# Fitting a minibinder to a bacterial MarR-type protein

This site poses a problem of mixed chemistry: its helices expose aromatic and aliphatic side chains among charged ones, so a binder must cover greasy surface without stranding a charge away from water. The target is a bacterial HTH marR-type domain-containing protein, and the binder is a 77-residue minibinder.

Target sequence: MKSSDWRVFVYLSHHQNSTLAPICEFYQMDKAILSRVVSKLAKLEYIEFLKADDKREKIITLSAKGKEIFFDANVCIRKYEKEILDILDEQDQEVLLKLLDYINEKI

Starting binder: GLSPSEAAIAAIIAVIIGVGYVVRKGKSKKEAKKLLKLVQKLKKKFPDEFDEFFESDDEEENIPLSFFYDAEAYLLQ

Structure prediction before any mutation:
Amino acid sequence: MKSSDWRVFVYLSHHQNSTLAPICEFYQMDKAILSRVVSKLAKLEYIEFLKADDKREKIITLSAKGKEIFFDANVCIRKYEKEILDILDEQDQEVLLKLLDYINEKI
Amino acid sequence: GLSPSEAAIAAIIAVIIGVGYVVRKGKSKKEAKKLLKLVQKLKKKFPDEFDEFFESDDEEENIPLSFFYDAEAYLLQ
């Protein structure tokens, strides 16, 4: 699953029904690129088009199949994230964040 | 020590892990936005190293980027 595909899944998991414009604005994504991603995910049956007035952009939502794929991927990702984030204790986590503040100030 | 490229890659990894901690700790959206801006600064300053680290043709390559996407999702809440 490519990063632009994943972003669409993530957005629709938080904003169940959306047109393309808010998604483009949130991610600062080219509308032509997002349109191609949406077309691909629709062909794979991961997203659906909801009825809209003929004068308005179509509304997209995750299908049942899309929700299942997203859920399964999230389980795997959360396991890896936990393993990585459990490496540092609380003190070292704060040291890391402080060092990142310093890097941000210098660059 | 590290070459300039190796140091840039290490900084990119460190900020991505830091983003993960900001979200886990439940810090403010302002703190999350600050680190996401740092990711953009690193991309701008070290584009080759950033693209090499995050560039992938494989669908399974997104695990290191998951912290970045989690921070974006955090801003949606």

All structures here are computed, so every effect on binding is a prediction, not a measurement. Each trial makes substitutions in the incumbent, the best binder so far, and they carry forward only if the variant replaces it.

## Trial 1: A73S/L76A

What happens when helix 4 gains a hydroxyl and loses a leucine?

Result: The pair is predicted to be severely damaging. Binder L76 lies against target Y11, H14 and F26, while binder A73 grazes target V10 and H14. The variant cannot be placed reliably. Lost cover for the aromatic patch is a plausible cause, though neither substitution is isolated.

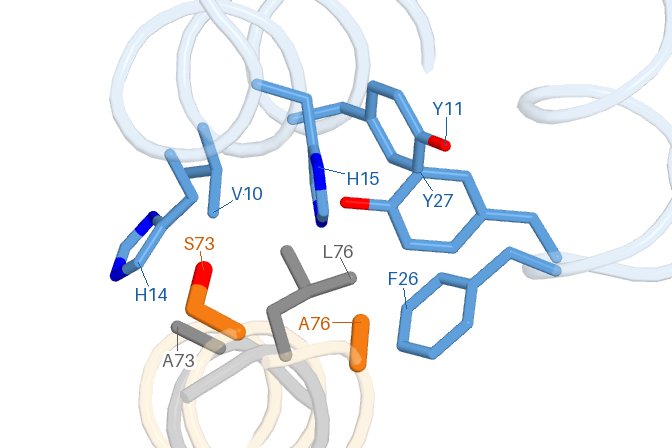
L76A/A73S overlaid on the earlier pose near target V10, Y11, H14 and F26, with old side chains gray, new ones orange and target residues blue. The close-ups each come from a single predicted structure, whose polar contacts are dashed; the description keeps to bonds found in a majority of the models.

## Trial 2: K30S/A73G

How do smaller residues in helices 2 and 4 fare?

Result: They are predicted to boost binding, and K30S/A73G enters the incumbent. Binder G73 forms a backbone hydrogen bond with target H14, perhaps because losing the methyl allows a closer approach. Position 30 has no stable partner before or after. Elsewhere, binder K27, K45 and L76 gain contacts with target E94, I107 and H15, respectively.

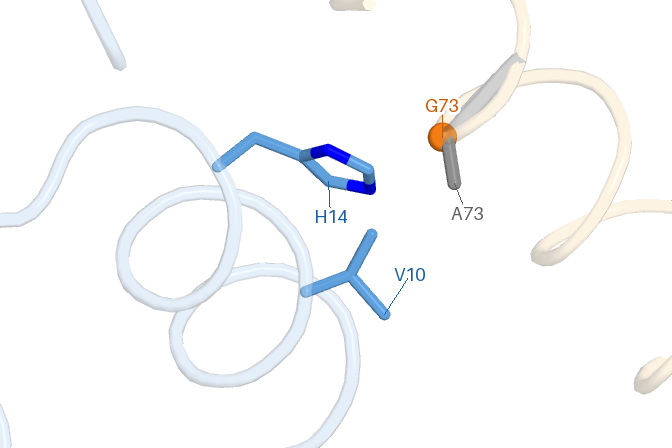
A73G beside target V10 and H14.

## Trial 3: F68L/G73V

What do two aliphatic substitutions do to helix 4?

Result: They are expected to hurt. Binder V73 rests against target V10 and H14 but lacks glycine's hydrogen bond, and binder L75 leaves target F26. Position 68 loses a glancing contact with target R7. Valine may hold the helix away from the surface.

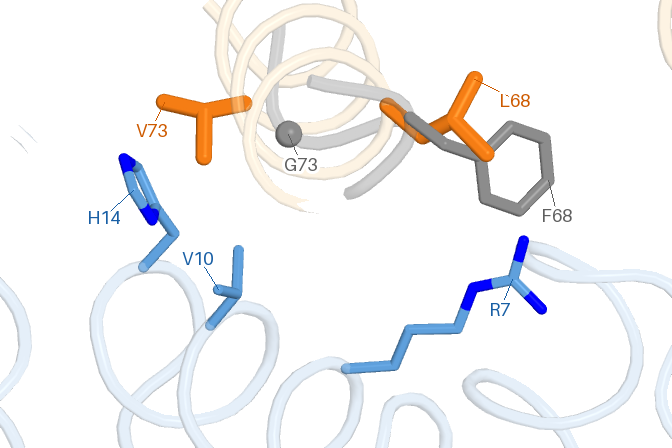
G73V/F68L with target R7, V10 and H14.

## Trial 4: R24L/K45F

Can hydrophobic residues replace positive charges in helices 1 and 2?

Result: The exchange is predicted to diminish binding sharply. Binder R24 forms a salt bridge with target D86 and a hydrogen bond to the target L85 backbone, while binder K45 touches target I107. No dependable pose emerges. Leucine can make neither of arginine's polar bonds, which may contribute.

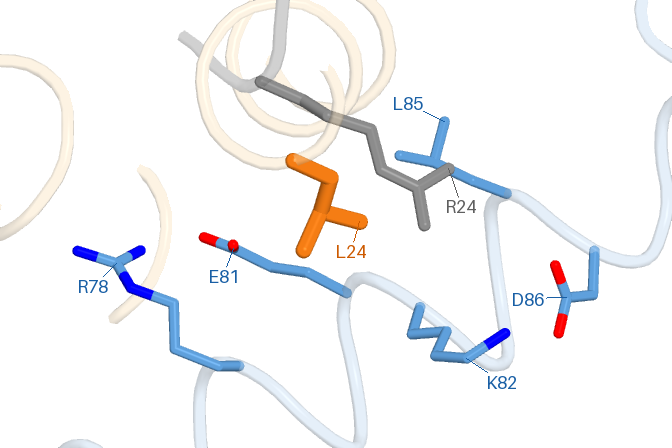
R24L near target L85 and D86.

## Trial 5: Y21I/N62Q/S66F

What if helix 1 loses a ring, a loop amide lengthens and helix 4 gains a ring?

Result: The combination is predicted to be highly damaging. Binder I21 still meets target L85 and Q93 and reaches L97, but loses tyrosine's contacts with target L88 and L96 and its hydrogen bond to the L85 backbone. Binder Q62 skims the target's N-terminus, and F66 trades a hydrogen bond to target E81 for packing against W6 and I77. Losing the tyrosine is the likeliest cost.

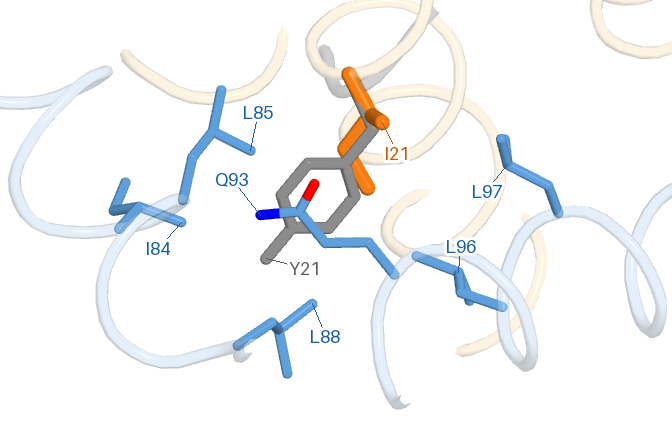
Y21I among target L85, L88, Q93 and L96.

## Trial 6: L42F/S66L/E72Y

How does extra bulk in helices 2 and 4 fare?

Result: It is predicted to diminish binding. Binder F42 keeps target I107, and L66 leaves target E81 for S3, W6 and I77. Binder Y72 lies against target F26 and Y27 but gives up glutamate's salt bridge to target R7, a loss the added packing may not repay.

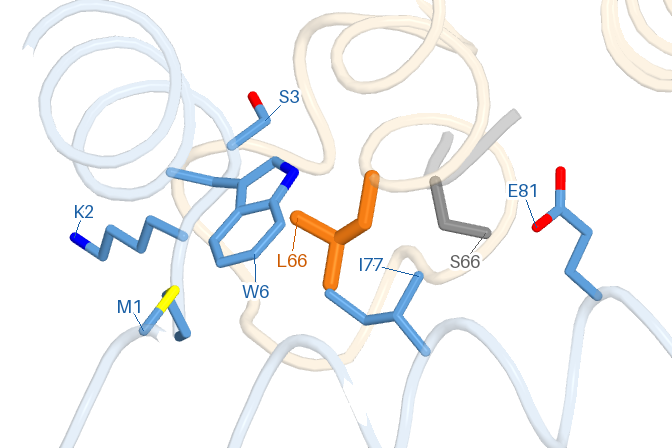
S66L with target S3, W6, I77 and E81.

## Trial 7: F67S/G73V

What follows when helix 4 shrinks at one position and grows at another?

Result: This is expected to hurt badly, and the binder's placement becomes uncertain. Serine removes the ring that covers target E81, I84 and L85. Valine again replaces the glycine bonded to target H14, so both substitutions could contribute.

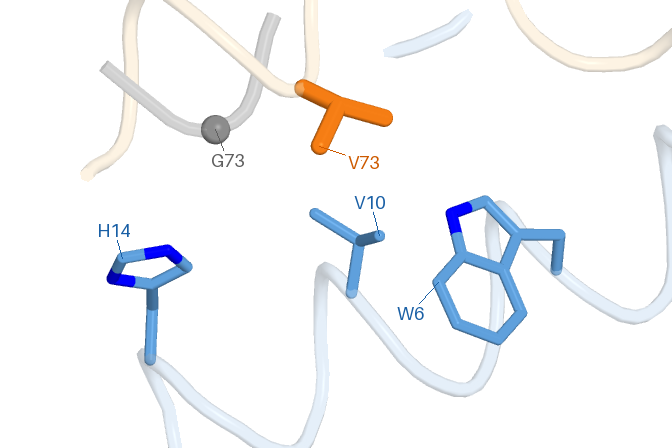
G73V overlaid on the earlier pose near target W6, V10 and H14.

## Trial 8: V39M/D70N

What do a methionine in helix 2 and an amide in helix 4 change?

Result: They are predicted to be tolerated, with no clear gain, so the incumbent stays. Binder D70 pairs with target R78 but sits near the like charge of E81. N70 instead hydrogen-bonds to target W6 and N74, possibly an even trade. Binder S66 shifts from target E81 to I77, and position 39 remains off the interface.

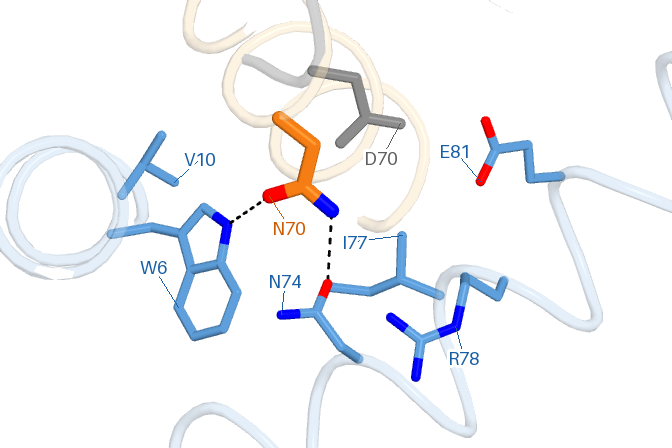
D70N among target W6, N74, R78 and E81.

## Trial 9: I63L/S66A

Do a moved methyl branch and a removed hydroxyl matter in helix 4?

Result: Together they are predicted to be damaging. Binder L63 keeps target Y80, while A66 exchanges the hydrogen bond to target E81 for contact with I77. That exchange is tolerated in trial 8, so the contacts offer no clear explanation.

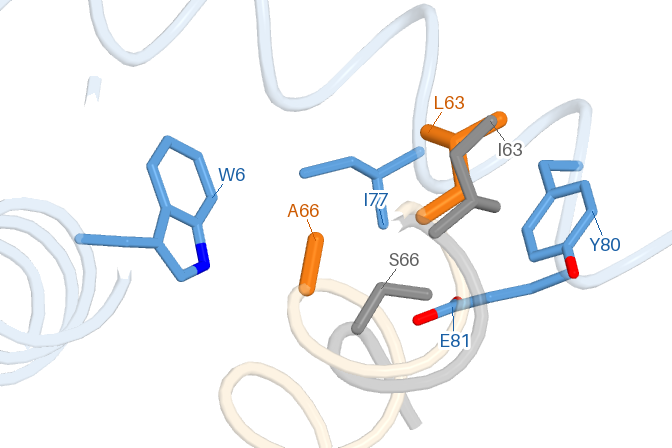
I63L/S66A with target I77, Y80 and E81.

## Trial 10: A14I/G18D/D70E

What if helix 1 gains bulk and charge while an acid in helix 4 lengthens?

Result: The trio is predicted to diminish binding greatly, leaving no trustworthy pose. Binder A14 and G18 lightly touch target L96 and L100, so isoleucine may crowd these leucines and aspartate may bury a charge against them. Binder E70 retains the negative charge at a position that faced target R78 and E81.

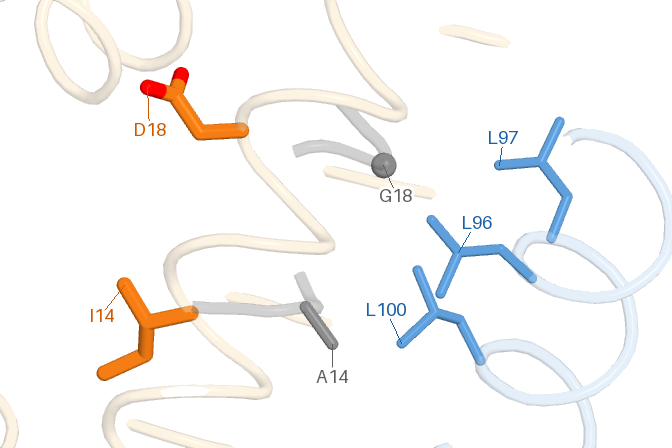
A14I/G18D overlaid on the earlier pose near target L96, L97 and L100.

## Trial 11: L38T/Y69F

How does adding a hydroxyl to helix 2 and removing one from helix 4 play out?

Result: It is expected to hurt severely. Binder L38 nestles against target L100, N104 and I107, and binder Y69 against target S3, W6 and R7. The variant's arrangement is unresolved. Short, polar threonine may suit the greasy patch poorly, but Y69F could share the blame.

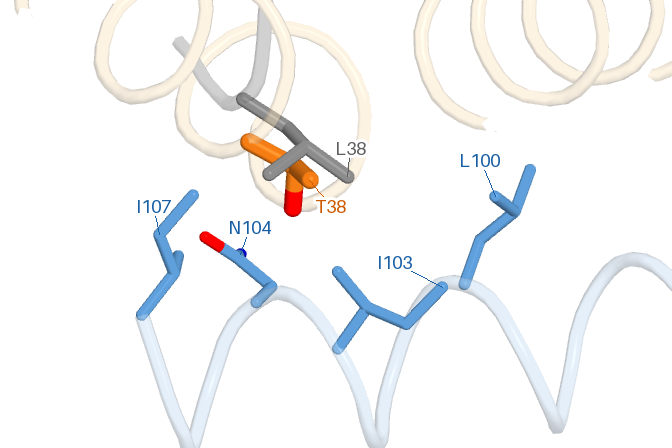
L38T overlaid on the earlier pose near target L100, N104 and I107.

## Trial 12: K25V/I63Y

What comes of a valine in helix 1 and a tyrosine in helix 4?

Result: The pair is predicted to diminish binding. Binder K25 forms salt bridges with target E90 and E94 and hydrogen-bonds to Q93, whereas valine only brushes Q93. Binder Y63 keeps target Y80 and adds I77, apparently too little to offset the lost charge pairing.

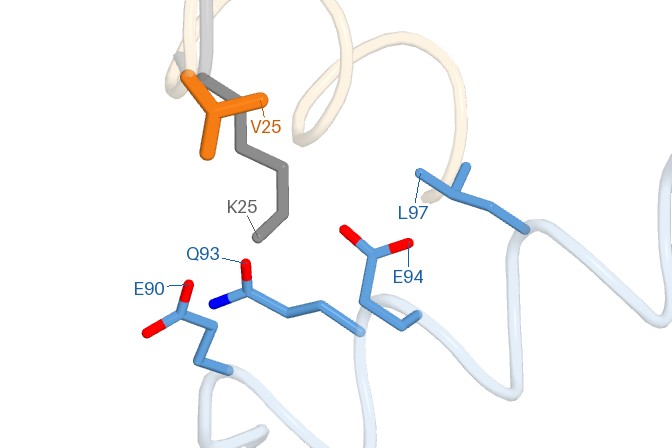
K25V facing target E90, Q93 and E94.

## Trial 13: E55D/F68H

What do a shorter acid in helix 3 and a polar ring in helix 4 do?

Result: They are predicted to be strongly damaging. Position 55 stays off the interface, and position 68 still grazes target R7. Elsewhere, binder K25 loses its hydrogen bond to target Q93, and binder I63 moves from target Y80 to I77. The substituted residues' own contacts do not explain so large an effect.

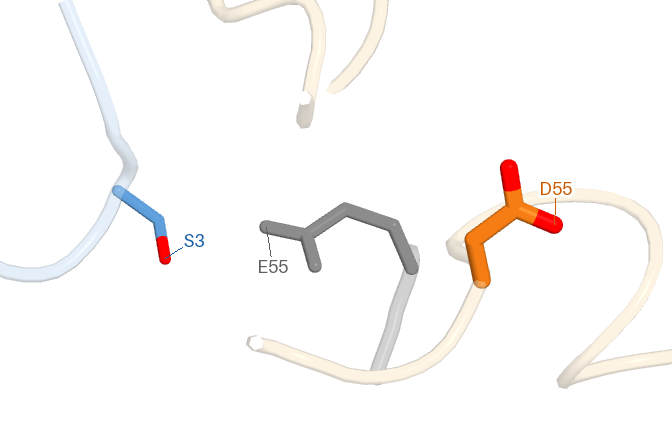
E55D shown with target S3.

## Trial 14: K25H/L38Q/E72D

How do polar replacements across helices 1, 2 and 4 fare?

Result: They are expected to hurt greatly, and no reliable complex is modelled. Mostly neutral histidine may forfeit the salt bridges to target E90 and E94. Glutamine brings an amide to the patch around target L100, and aspartate may fall short of target R7. These effects cannot be separated.

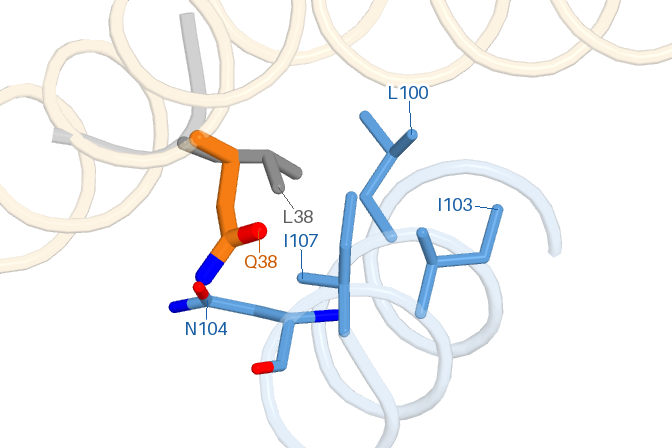
L38Q overlaid on the earlier pose near target L100, N104 and I107.

## Trial 15: K41M/D58Y

What happens when helix 2 and a loop each lose a charge?

Result: The change is predicted to diminish binding steeply. Binder K41 hydrogen-bonds to the side chain and backbone of target N104 and leans on I107, while binder D58 touches target K2. The new pose is uncertain, but methionine's inability to donate those bonds may matter.

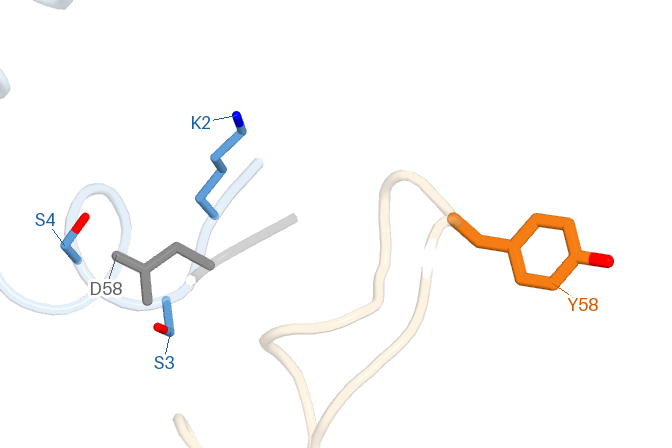
D58Y overlaid on the earlier pose near target K2, S3 and S4.

## Trial 16: F67M/D70N

What do a flexible side chain and a neutral amide do together in helix 4?

Result: They are predicted to be advantageous, and both enter the incumbent. Binder M67 keeps target E81 but loses I84 and L85. Binder N70 again swaps the salt bridge to target R78 for hydrogen bonds to W6 and N74, and binder L76 gains a backbone hydrogen bond with target H15. Since D70N brings no gain alongside V39M, methionine may help the helix settle, though it is never tested alone.

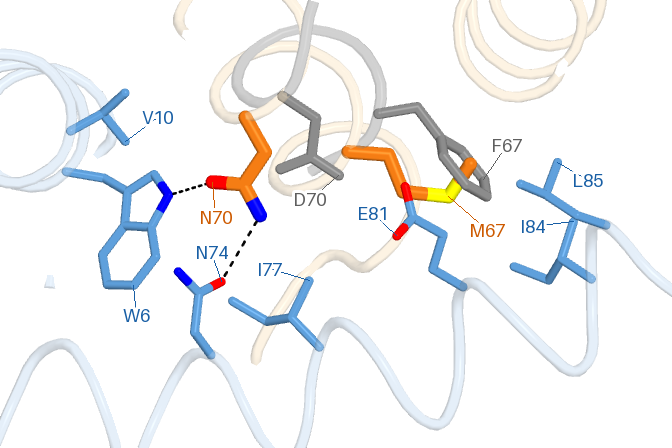
D70N/F67M with target W6, N74, E81, I84 and L85.

## Trial 17: K43G/S66F/Y69L

What if helix 2 takes a glycine while helix 4 gains one ring and loses another?

Result: The set is expected to help, and all three carry forward. Binder F66 covers target W6 as well as the I77 that serine touched. Binder L69 keeps target S3, W6 and R7 without tyrosine's hydrogen bond to S3. Position 43 stays uninvolved, while binder D57 and E59 gain contacts with target M1 and I77, respectively. Aromatic packing may contribute, although trial 5 shows that S66F guarantees no gain.

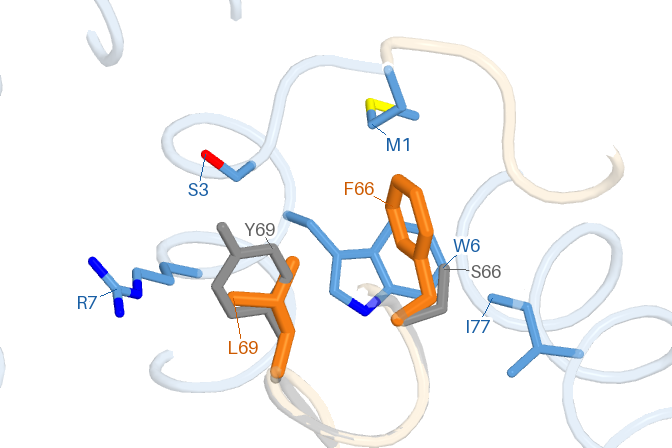
Y69L/S66F with target S3, W6, R7 and I77.

## The design with K30S/K43G/S66F/F67M/Y69L/D70N/A73G

The best design combines trials 2, 16 and 17 and is predicted to bind far better than the start.

Final binder: GLSPSEAAIAAIIAVIIGVGYVVRKGKSKSEAKKLLKLVQKLGKKFPDEFDEFFESDDEEENIPLFMFLNAEGYLLQ

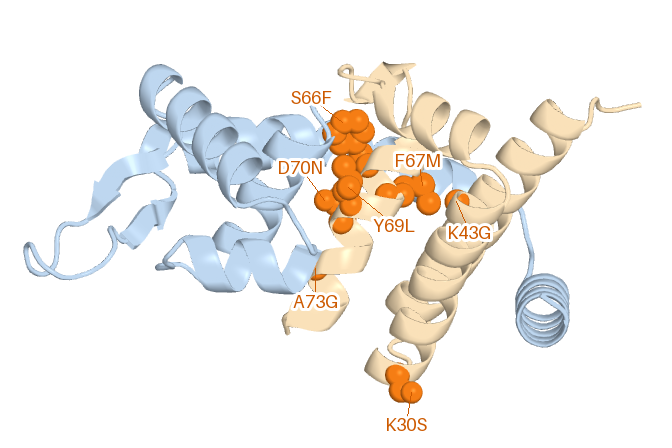
The final complex, with the target pale blue, the binder pale orange and side chains that differ from the start as orange spheres.

## What this target wants

On binder helix 1, the predictions favor Y21, whose ring meets the target's leucines, and positive R24 and K25 opposite target D86, E90 and E94. On helix 2, they favor hydrophobic L38 near target I107 and a hydrogen-bond donor, K41, beside target N104.

On helix 4, the favored combination has aromatic F66 against target W6 and I77, nonpolar I63, M67 and L69, and neutral N70 bonded to target W6 and N74. Binder E72 pairs with target R7, tiny G73 sits against target H14, and binder L76 covers the aromatic patch.

The predictions disfavor variants that remove the salt bridges at binder positions 24, 25 or 72, enlarge 14, 18 or 73, or make 38 polar. Added hydrophobic contact does not reliably help. Because every trial combines substitutions, each single-position preference remains an inference.